# Nanobody variants against a Parapedobacter Roadblock/LAMTOR2 domain-containing protein

Target sequence: MKNQDDMKAFLENINELVFVVCEANGGAFTAIEGNLGLIAMGDSEESLHTAIREQVNTFFKGKFSGIVRVRTFTDTVLSITPRP

Starting nanobody (VHH): QVQLVESGGGSVQAGGSLRLSCAASGRIGSNYFMAWFRQAPGKERENVAVIKWSGGRTYYAESVKGRFTISRDNAKNTVYLQMNSLKPEDTAVYYCAAIEIPSSTKTIDDIKVYWGQGTQVTVSS

Predicted complex (target, then binder):
């Protein structure tokens, strides 16, 4: 069956995955890769990264070659007082 | 259940350009990639370019980077391959593929692929 060989060719060209991190109340983290629909969860940065690696390896059956980019953002709020 | 019809193939001299089109019948959802593959005589089919239907993220084989551009037109349910600076090595049958990633997908084995019939591209020196 040639479908698996074609999927290998497809996968070789997918060489970057981007997970966007959302932090829930209580410090839990969810990371979502929106193109393939991959989801990973952790209660620390270390456990989140481990879960991401596990999810990628599970989906690609250990064949992923490339980079995984984990994007987070932080808000800083500045209060601006009007001047007379 | 997606049907794909490629067009735009033909013969061209080296250094020339061609634009392939792939019209899809049926709904292409946000959980799809569209792709071009090619197969030269006596060679294995290889992926040339991939585009995520939503968001437009693209991927290219190294052999075509900088020369080929994949794009989409959502309104026409159509994906394109602009091929510039063509070389005799680009001679092949080019196939359009729709790659569906169902929400229940756990591994790459769960992906569904729909193929077009192919269009011939011949580049003469």
């Amino acid at each position: 069956m040639k479908n698996q060989d074609d999927m290998k060719a497809f996968l070789e060209n997918i060489n970057e995955l981007v997970f966007v991190v959302c932090e829930a109340n209580g410090g839990a983290f969810t990371a979502i890769e929106g193109n393939l629909g991959l989801i990973a969860m952790g209660d620390s940065e270390e456990s989140l990264h481990t879960a991401i690696r596990e999810q990628v390896n599970t989906f690609f059956k250990g064949k992923f070659s490339g980079i995984v980019r984990v994007r987070t953002f932080t808000d800083t709020v500045l209060s601006i007082t009007p001047r007379p | 259940q997606v049907q794909l019809v490629e067009s735009g193939g033909g013969s061209v001299q080296a250094g020339g350009s061609l634009r392939l089109s792939c019209a899809a019948s049926g709904r292409i959802g946000s959980n799809y990639f569209m792709a071009w593959f090619r197969q030269a005589p006596g060679k294995e089919r290889e992926n040339v370019a991939v585009i995520k239907w939503s968001g437009g993220r693209t991927y290219y084989a190294e052999s075509v980077k900088g020369r080929f551009t994949i794009s989409r037109d959502n309104a026409k349910n159509t994906v394109y391959l602009q091929m510039n600076s063509l070389k005799p090595e680009d001679t092949a049958v080019y196939y359009c593929a729709a790659i569906e990633i169902p929400s229940s997908t756990k591994t790459i084995d769960d992906i569904k692929v729909y193929w077009g019939q192919g269009t011939q591209v011949t580049v003469s020196s």

The site on this Parapedobacter protein combines a helical stretch bearing Asp6, Met7, Phe10, Leu11 and Asn13 with nearby Glu16, the Asn35–Leu36 loop and the Thr58–Lys61 segment. The nanobody meets it with all three CDRs and part of its framework. Numbering is sequential along each chain, rather than by an antibody scheme.

All structures and outcomes here are computational predictions, presumably reasonable guesses but not measured results. Each variant is built on and compared with the baseline, the best design so far, and its replacements are carried forward only where stated.

## F33R

F33R ranks worse. In the baseline, Phe33 of CDR1 rests against the target's Phe10, Asn35 and Leu36. The variant has no reliable pose, but a charged, flexible arginine is probably a poor match for this largely nonpolar patch.

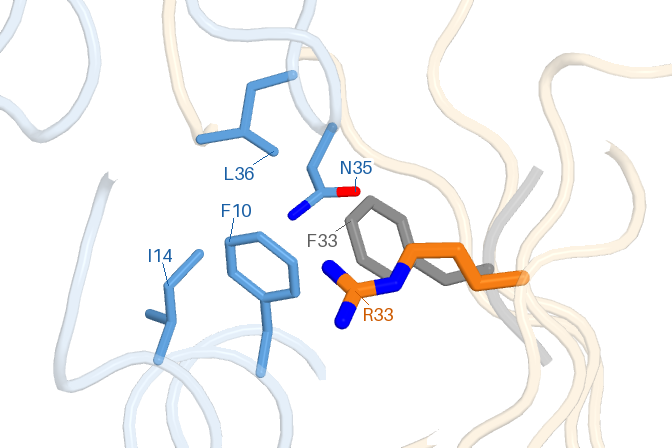
F33R beside target Phe10, Ile14, Asn35 and Leu36, with the old side chain gray, the new one orange and target residues blue, as in all close-ups. Each close-up shows one of several predicted models, with close polar atoms joined by dashes; the description keeps to bonds found in a majority of the models.

## D109Y

With D109Y, the modelled interface deteriorates sharply. Asp109 in CDR3 lies against the target's Lys61 and forms a salt bridge with it. Tyrosine cannot supply that negative charge, which may be why the model no longer settles on a pose.

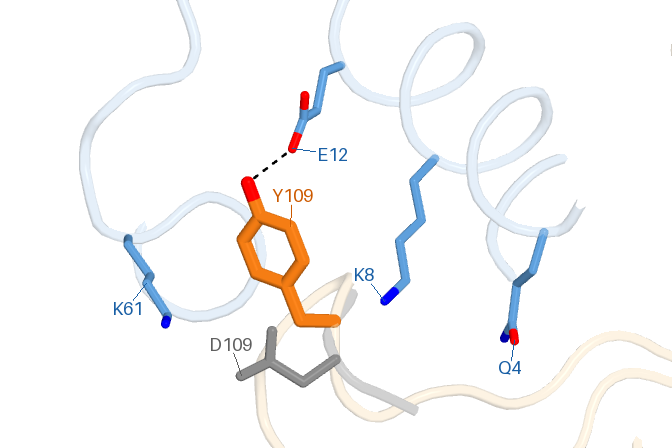
D109Y with target Gln4, Lys8, Glu12 and Lys61.

## T107Q + D109Y + I111V

This CDR3 combination ranks far worse. Baseline Thr107 and Asp109 both contact the target's Lys61, while Ile111 touches its Met7. The new pose is uncertain. D109Y is damaging enough alone that little can be learned about its companions.

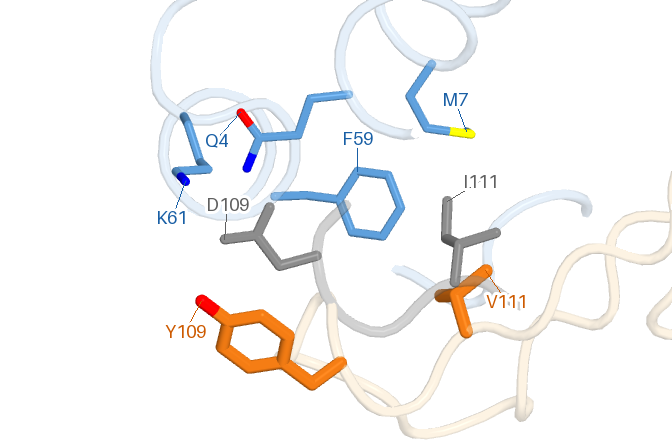
I111V and D109Y laid onto the earlier design's pose, with target Gln4, Met7, Phe59 and Lys61.

## S54V + I99V + T107I

The modelled interaction gets weaker with S54V + I99V + T107I. Beforehand, Ser54 in CDR2 grazes the target's Asn35, while CDR3's Ile99 and Thr107 meet its Phe10 and Lys61, respectively. Shortening Ile99 or making the other positions nonpolar could each hurt, and no dependable pose emerges to tell them apart.

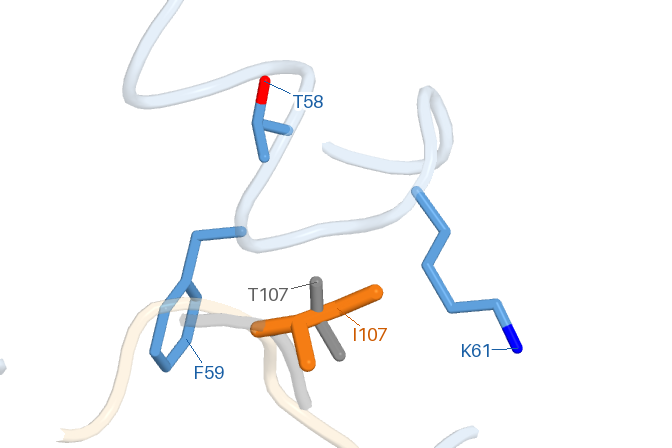
T107I with target Thr58, Phe59 and Lys61.

## T107L

T107L alone makes the modelled interaction much weaker. Leucine replaces the small, beta-branched threonine beside the target's Lys61, adding bulk and removing a hydroxyl. The binder cannot be placed with confidence, so crowding or a changed CDR3 shape are only possible explanations.

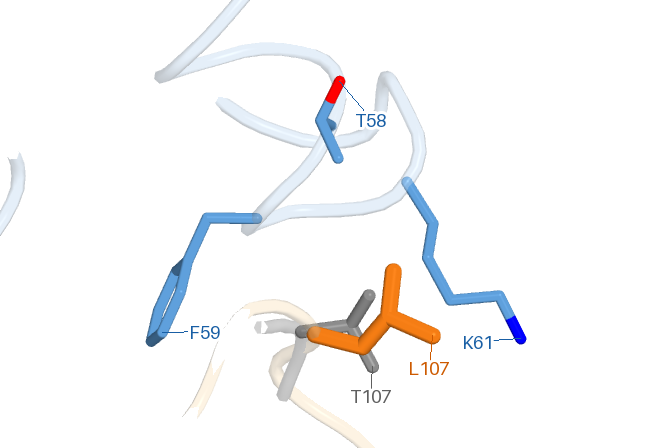
T107L beside target Thr58, Phe59 and Lys61.

## F33Y + R57Y + V113H

The modelled interface deteriorates with F33Y + R57Y + V113H. These add a hydroxyl to the ring facing the target's Phe10, remove the CDR2 charge paired with its Glu16, and put a polar CDR3 ring where valine touched its Met7. The pose is unresolved, and no single replacement can be blamed.

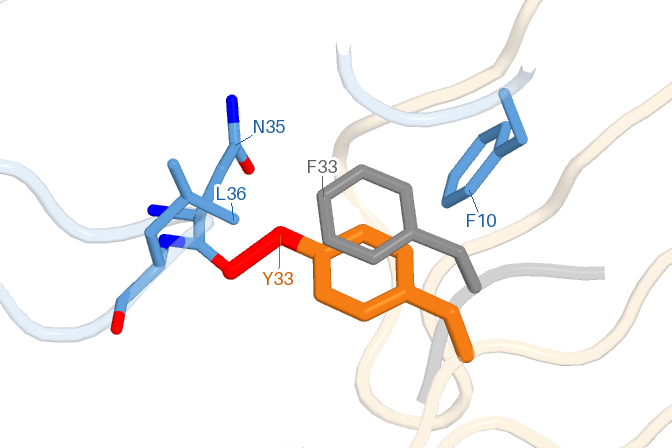
F33Y with target Phe10, Asn35 and Leu36.

## R57K

R57K ranks about the same, and the baseline stays. Arginine's salt bridge to the target's Glu16 gives way to glancing lysine contacts with Glu16 and Asn35. Binder Tyr59 also loses its hydrogen bond to the Glu16 backbone, while Thr107 gains contact with target Thr58. The polar links to Glu16 therefore seem negotiable.

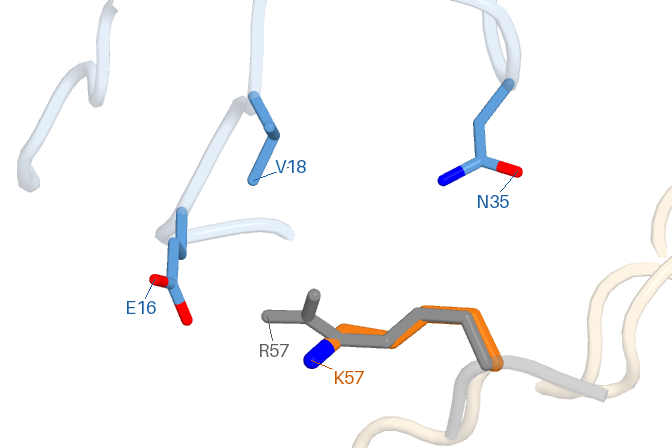
R57K with target Glu16, Val18 and Asn35.

## K52N + K106I + T107S

K52N + K106I + T107S ranks far worse, with no trustworthy pose. Baseline Lys52 in CDR2 lies along the target's Asn35 and hydrogen-bonds to its backbone, which the shorter asparagine may not reach. In CDR3, Lys106 only brushes target Thr58 and Phe59, and serine lacks the methyl group of Thr107, beside target Lys61. Their separate effects are unknown.

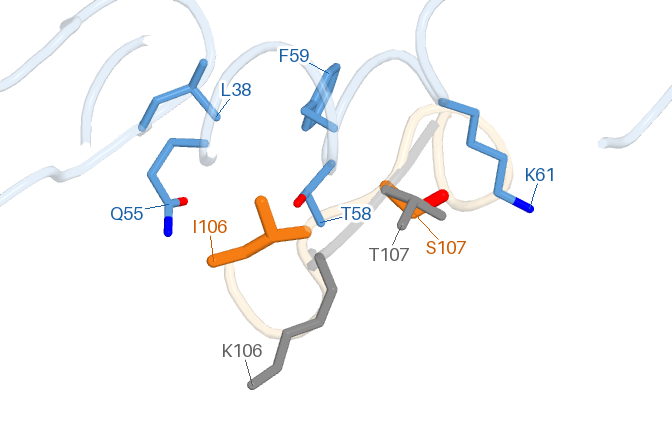
T107S and K106I with target Leu38, Gln55, Thr58, Phe59 and Lys61.

## Y59S

Y59S weakens the modelled interaction. Tyr59 in CDR2 covers the target's Asn13 and Ile14 and hydrogen-bonds to its Glu16 backbone. Serine is probably too short for either role, though the variant's placement is uncertain. Since R57K loses that hydrogen bond without a net penalty, the ring's packing may matter more.

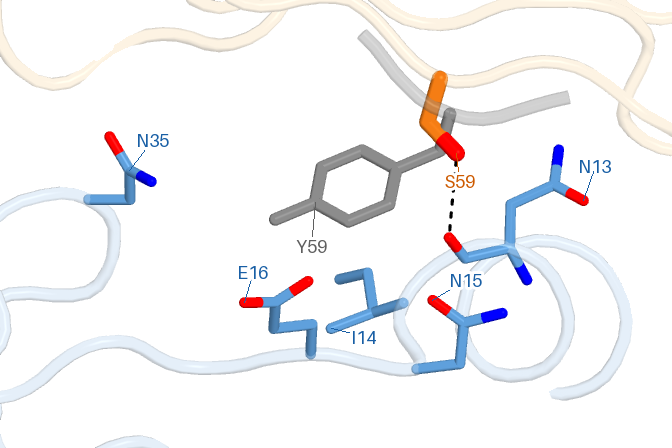
Y59S with target Asn13, Ile14, Asn15, Glu16 and Asn35.

## V113N

The ranking is essentially unchanged by V113N, which is not kept. Asparagine preserves valine's contact with the target's Met7 and adds a hydrogen bond to its Asn3, but binder Ile111 loses touch with Met7. Gain and loss may cancel.

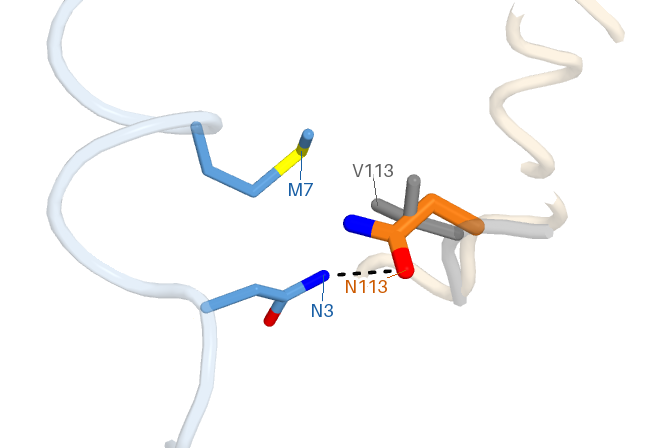
V113N with target Asn3 and Met7.

## G55S + I108Y + V113I

The modelled interface improves with G55S + I108Y + V113I, which becomes the baseline. Ser55 in CDR2 hydrogen-bonds to the target's Asn35, where glycine had no steady contact. Tyr108 in CDR3 retains isoleucine's packing against target Leu11, Phe59 and Lys61 and the backbone-to-backbone hydrogen bond with Phe59, and also reaches Phe60. Ile113 touches target Asp6 as well as Met7.

Elsewhere, binder Lys52 gains a hydrogen bond to the target's Gly34 backbone, and Thr107 meets target Thr58. An aromatic ring plausibly suits the Phe59–Phe60 patch, but the credit belongs to the set.

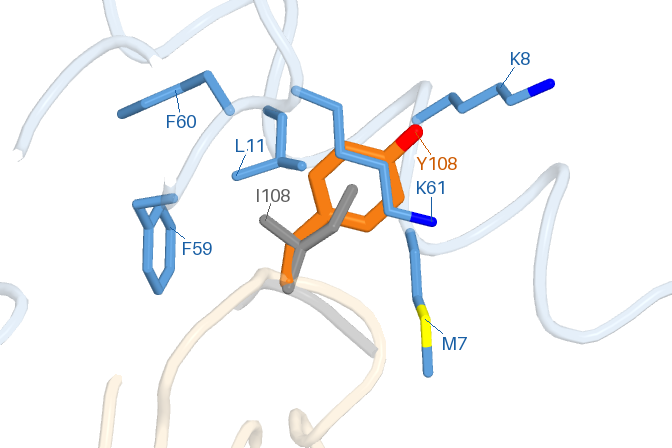
I108Y with target Met7, Lys8, Leu11, Phe59, Phe60 and Lys61.

## F33L

F33L ranks far worse. Leucine keeps the position nonpolar but lacks the flat ring that spans the target's Phe10, Asn35 and Leu36, and the pose becomes unreliable. Together with F33R, this suggests that aromatic shape matters beyond hydrophobicity alone.

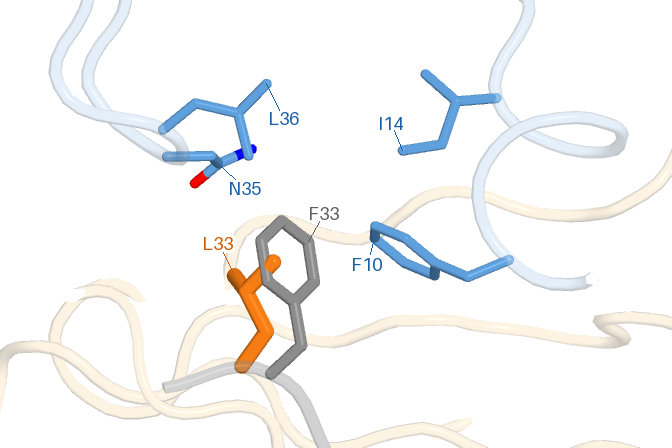
F33L with target Phe10, Ile14, Asn35 and Leu36.

## T107E

The modelled interaction gets much weaker with T107E. Threonine now sits against the target's Thr58 and Lys61. Glutamate could in principle pair with that lysine, yet no convincing pose results. As with leucine, the longer side chain may not fit here.

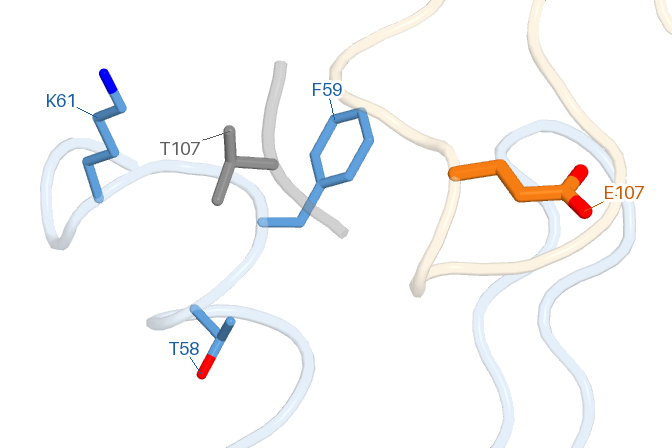
T107E laid onto the earlier design's pose, with target Thr58, Phe59 and Lys61.

## V50I

V50I strengthens the modelled interaction and joins the baseline. Both valine and isoleucine at this CDR2 position press against the target's Phe10. With no new partner, the likely explanation is that the extra carbon fills the space beside that ring more snugly.

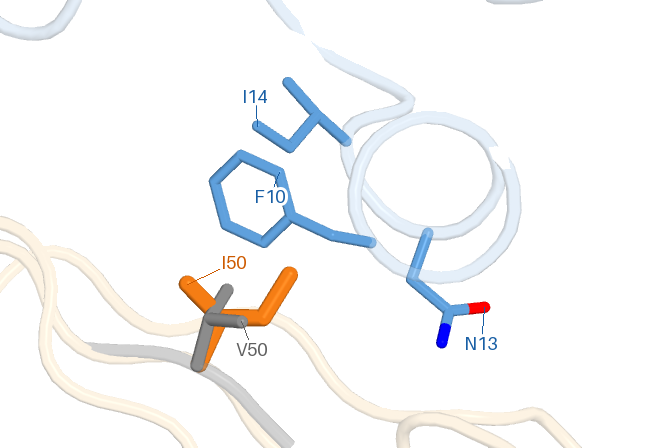
V50I with target Phe10, Asn13 and Ile14.

## S55A + T107I + Y108F

With S55A + T107I + Y108F, the modelled interface deteriorates badly and the pose is left in doubt. Each replacement removes a hydroxyl. In the baseline, Ser55 bonds to the target's Asn35, Thr107 contacts its Thr58, Phe59 and Lys61, and Tyr108 spans its Met7, Leu11 and Phe59–Lys61. Earlier results make position 107 a suspect, but it is not isolated here.

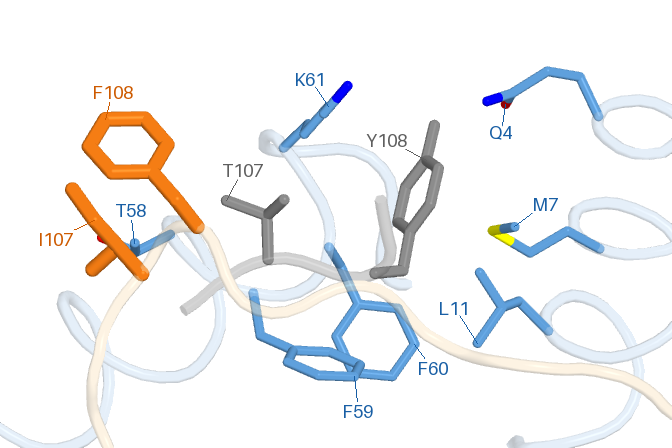
Y108F and T107I laid onto the earlier design's pose, with target Gln4, Met7, Leu11, Thr58, Phe59, Phe60 and Lys61.

## E100D

E100D ranks worse. Neither glutamate nor aspartate at this CDR3 position makes a steady target contact, so the contacts do not explain the result. An indirect effect on loop shape is possible.

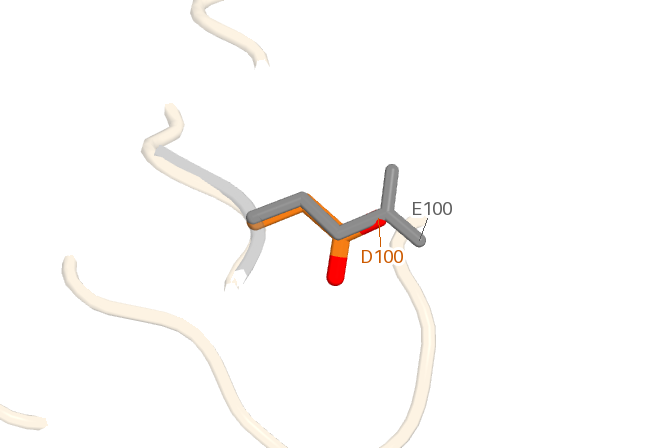
E100D, with no target residue close enough to be drawn.

## T107Q

T107Q makes the modelled interaction far weaker. Glutamine is polar and neutral like the threonine lying against the target's Thr58, Phe59 and Lys61, yet the model finds no secure placement. Nonpolar, acidic and neutral polar replacements have now each ranked far worse alone, which points to threonine's size and shape.

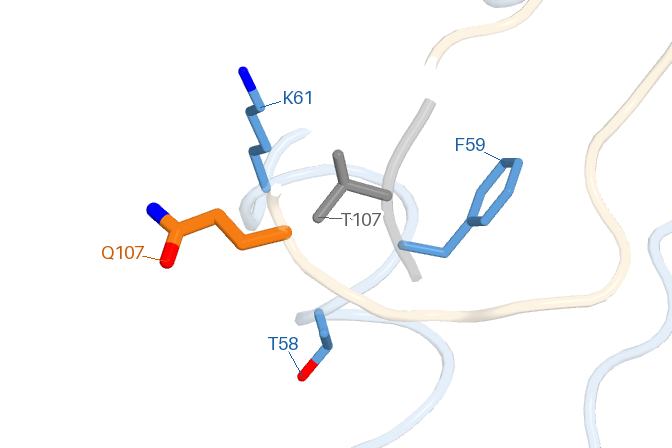
T107Q laid onto the earlier design's pose, with target Thr58, Phe59 and Lys61.

## F33Y + K52H + I101L

F33Y + K52H + I101L ranks far worse. All three positions face the target's Gly34–Leu36 loop: Phe33 contacts Asn35 and Leu36, Lys52 bonds to the Gly34 and Asn35 backbone, and CDR3's Ile101 touches Leu36. Histidine may not reproduce lysine's reach, but with several changes and an uncertain pose, the cause remains open.

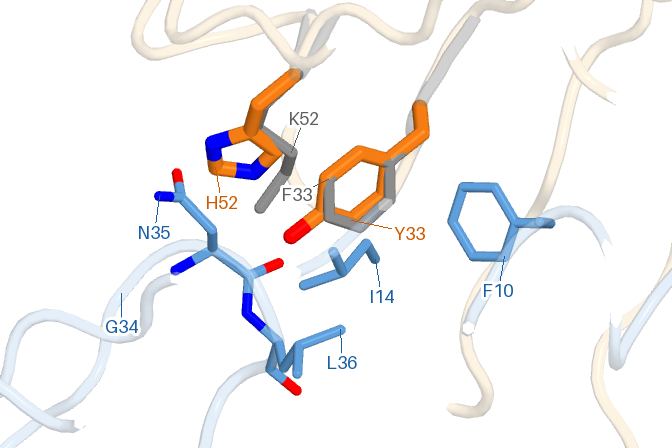
F33Y and K52H laid onto the earlier design's pose, with target Phe10, Ile14, Gly34, Asn35 and Leu36.

## I113D

The modelled interface improves with I113D, and it is carried forward. Isoleucine's contacts with the target's Asp6 and Met7 give way to an aspartate contact with its Met1, while binder Arg57 stops packing against target Glu16 but still forms the salt bridge. These contacts do not readily explain the gain, although position 113 evidently accepts polar side chains.

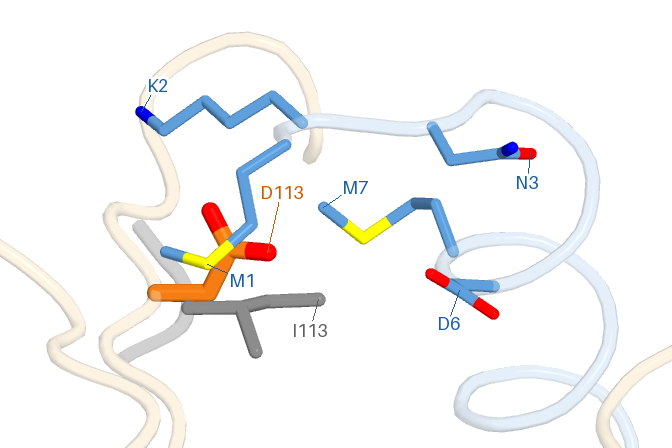
I113D with target Met1, Lys2, Asn3, Asp6 and Met7.

## The resulting design

The best design carries V50I + G55S + I108Y + V113D relative to the start. It ranks far better than the starting nanobody, and its interface is predicted with confidence.

Final sequence: QVQLVESGGGSVQAGGSLRLSCAASGRIGSNYFMAWFRQAPGKERENVAIIKWSSGRTYYAESVKGRFTISRDNAKNTVYLQMNSLKPEDTAVYYCAAIEIPSSTKTYDDIKDYWGQGTQVTVSS

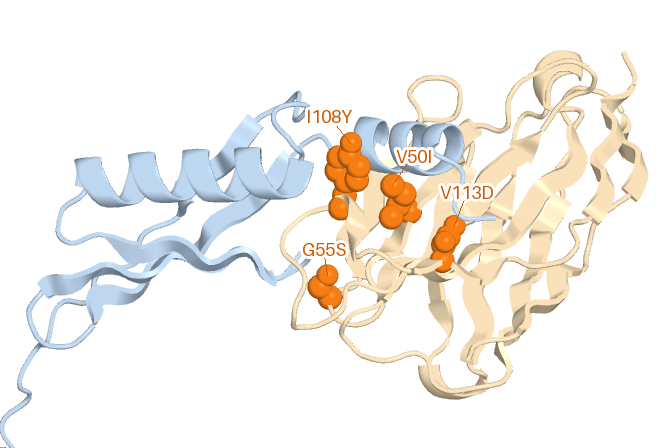
The final complex, with the target pale blue, the binder pale orange and side chains that differ from the start as orange spheres.

## What the target favors

The predictions favor close nonpolar packing around the target's Phe10, supplied by binder Phe33, Phe37, Ile50 and Ile99. Position 33 does best with phenylalanine, and position 50 prefers isoleucine to valine. Binder Tyr59 adds a ring over target Asn13 and Ile14, while Lys52 and Ser55 form hydrogen bonds to the target's Gly34–Asn35 loop.

Along the target's Thr58–Lys61 segment, the predictions favor compact Thr107 and acidic Asp109 in the binder, flanking Tyr108, which also hydrogen-bonds to target Lys63 in the final model. Ser55 and Tyr108 are supported only as part of a combination. Position 57 tolerates either arginine or lysine, and aspartate is the preferred residue at 113.

The changes to avoid, as modelled, are lengthening Thr107, replacing the Phe33 ring with leucine or arginine, trading Asp109 for tyrosine, cutting Tyr59 down to serine and shortening Glu100.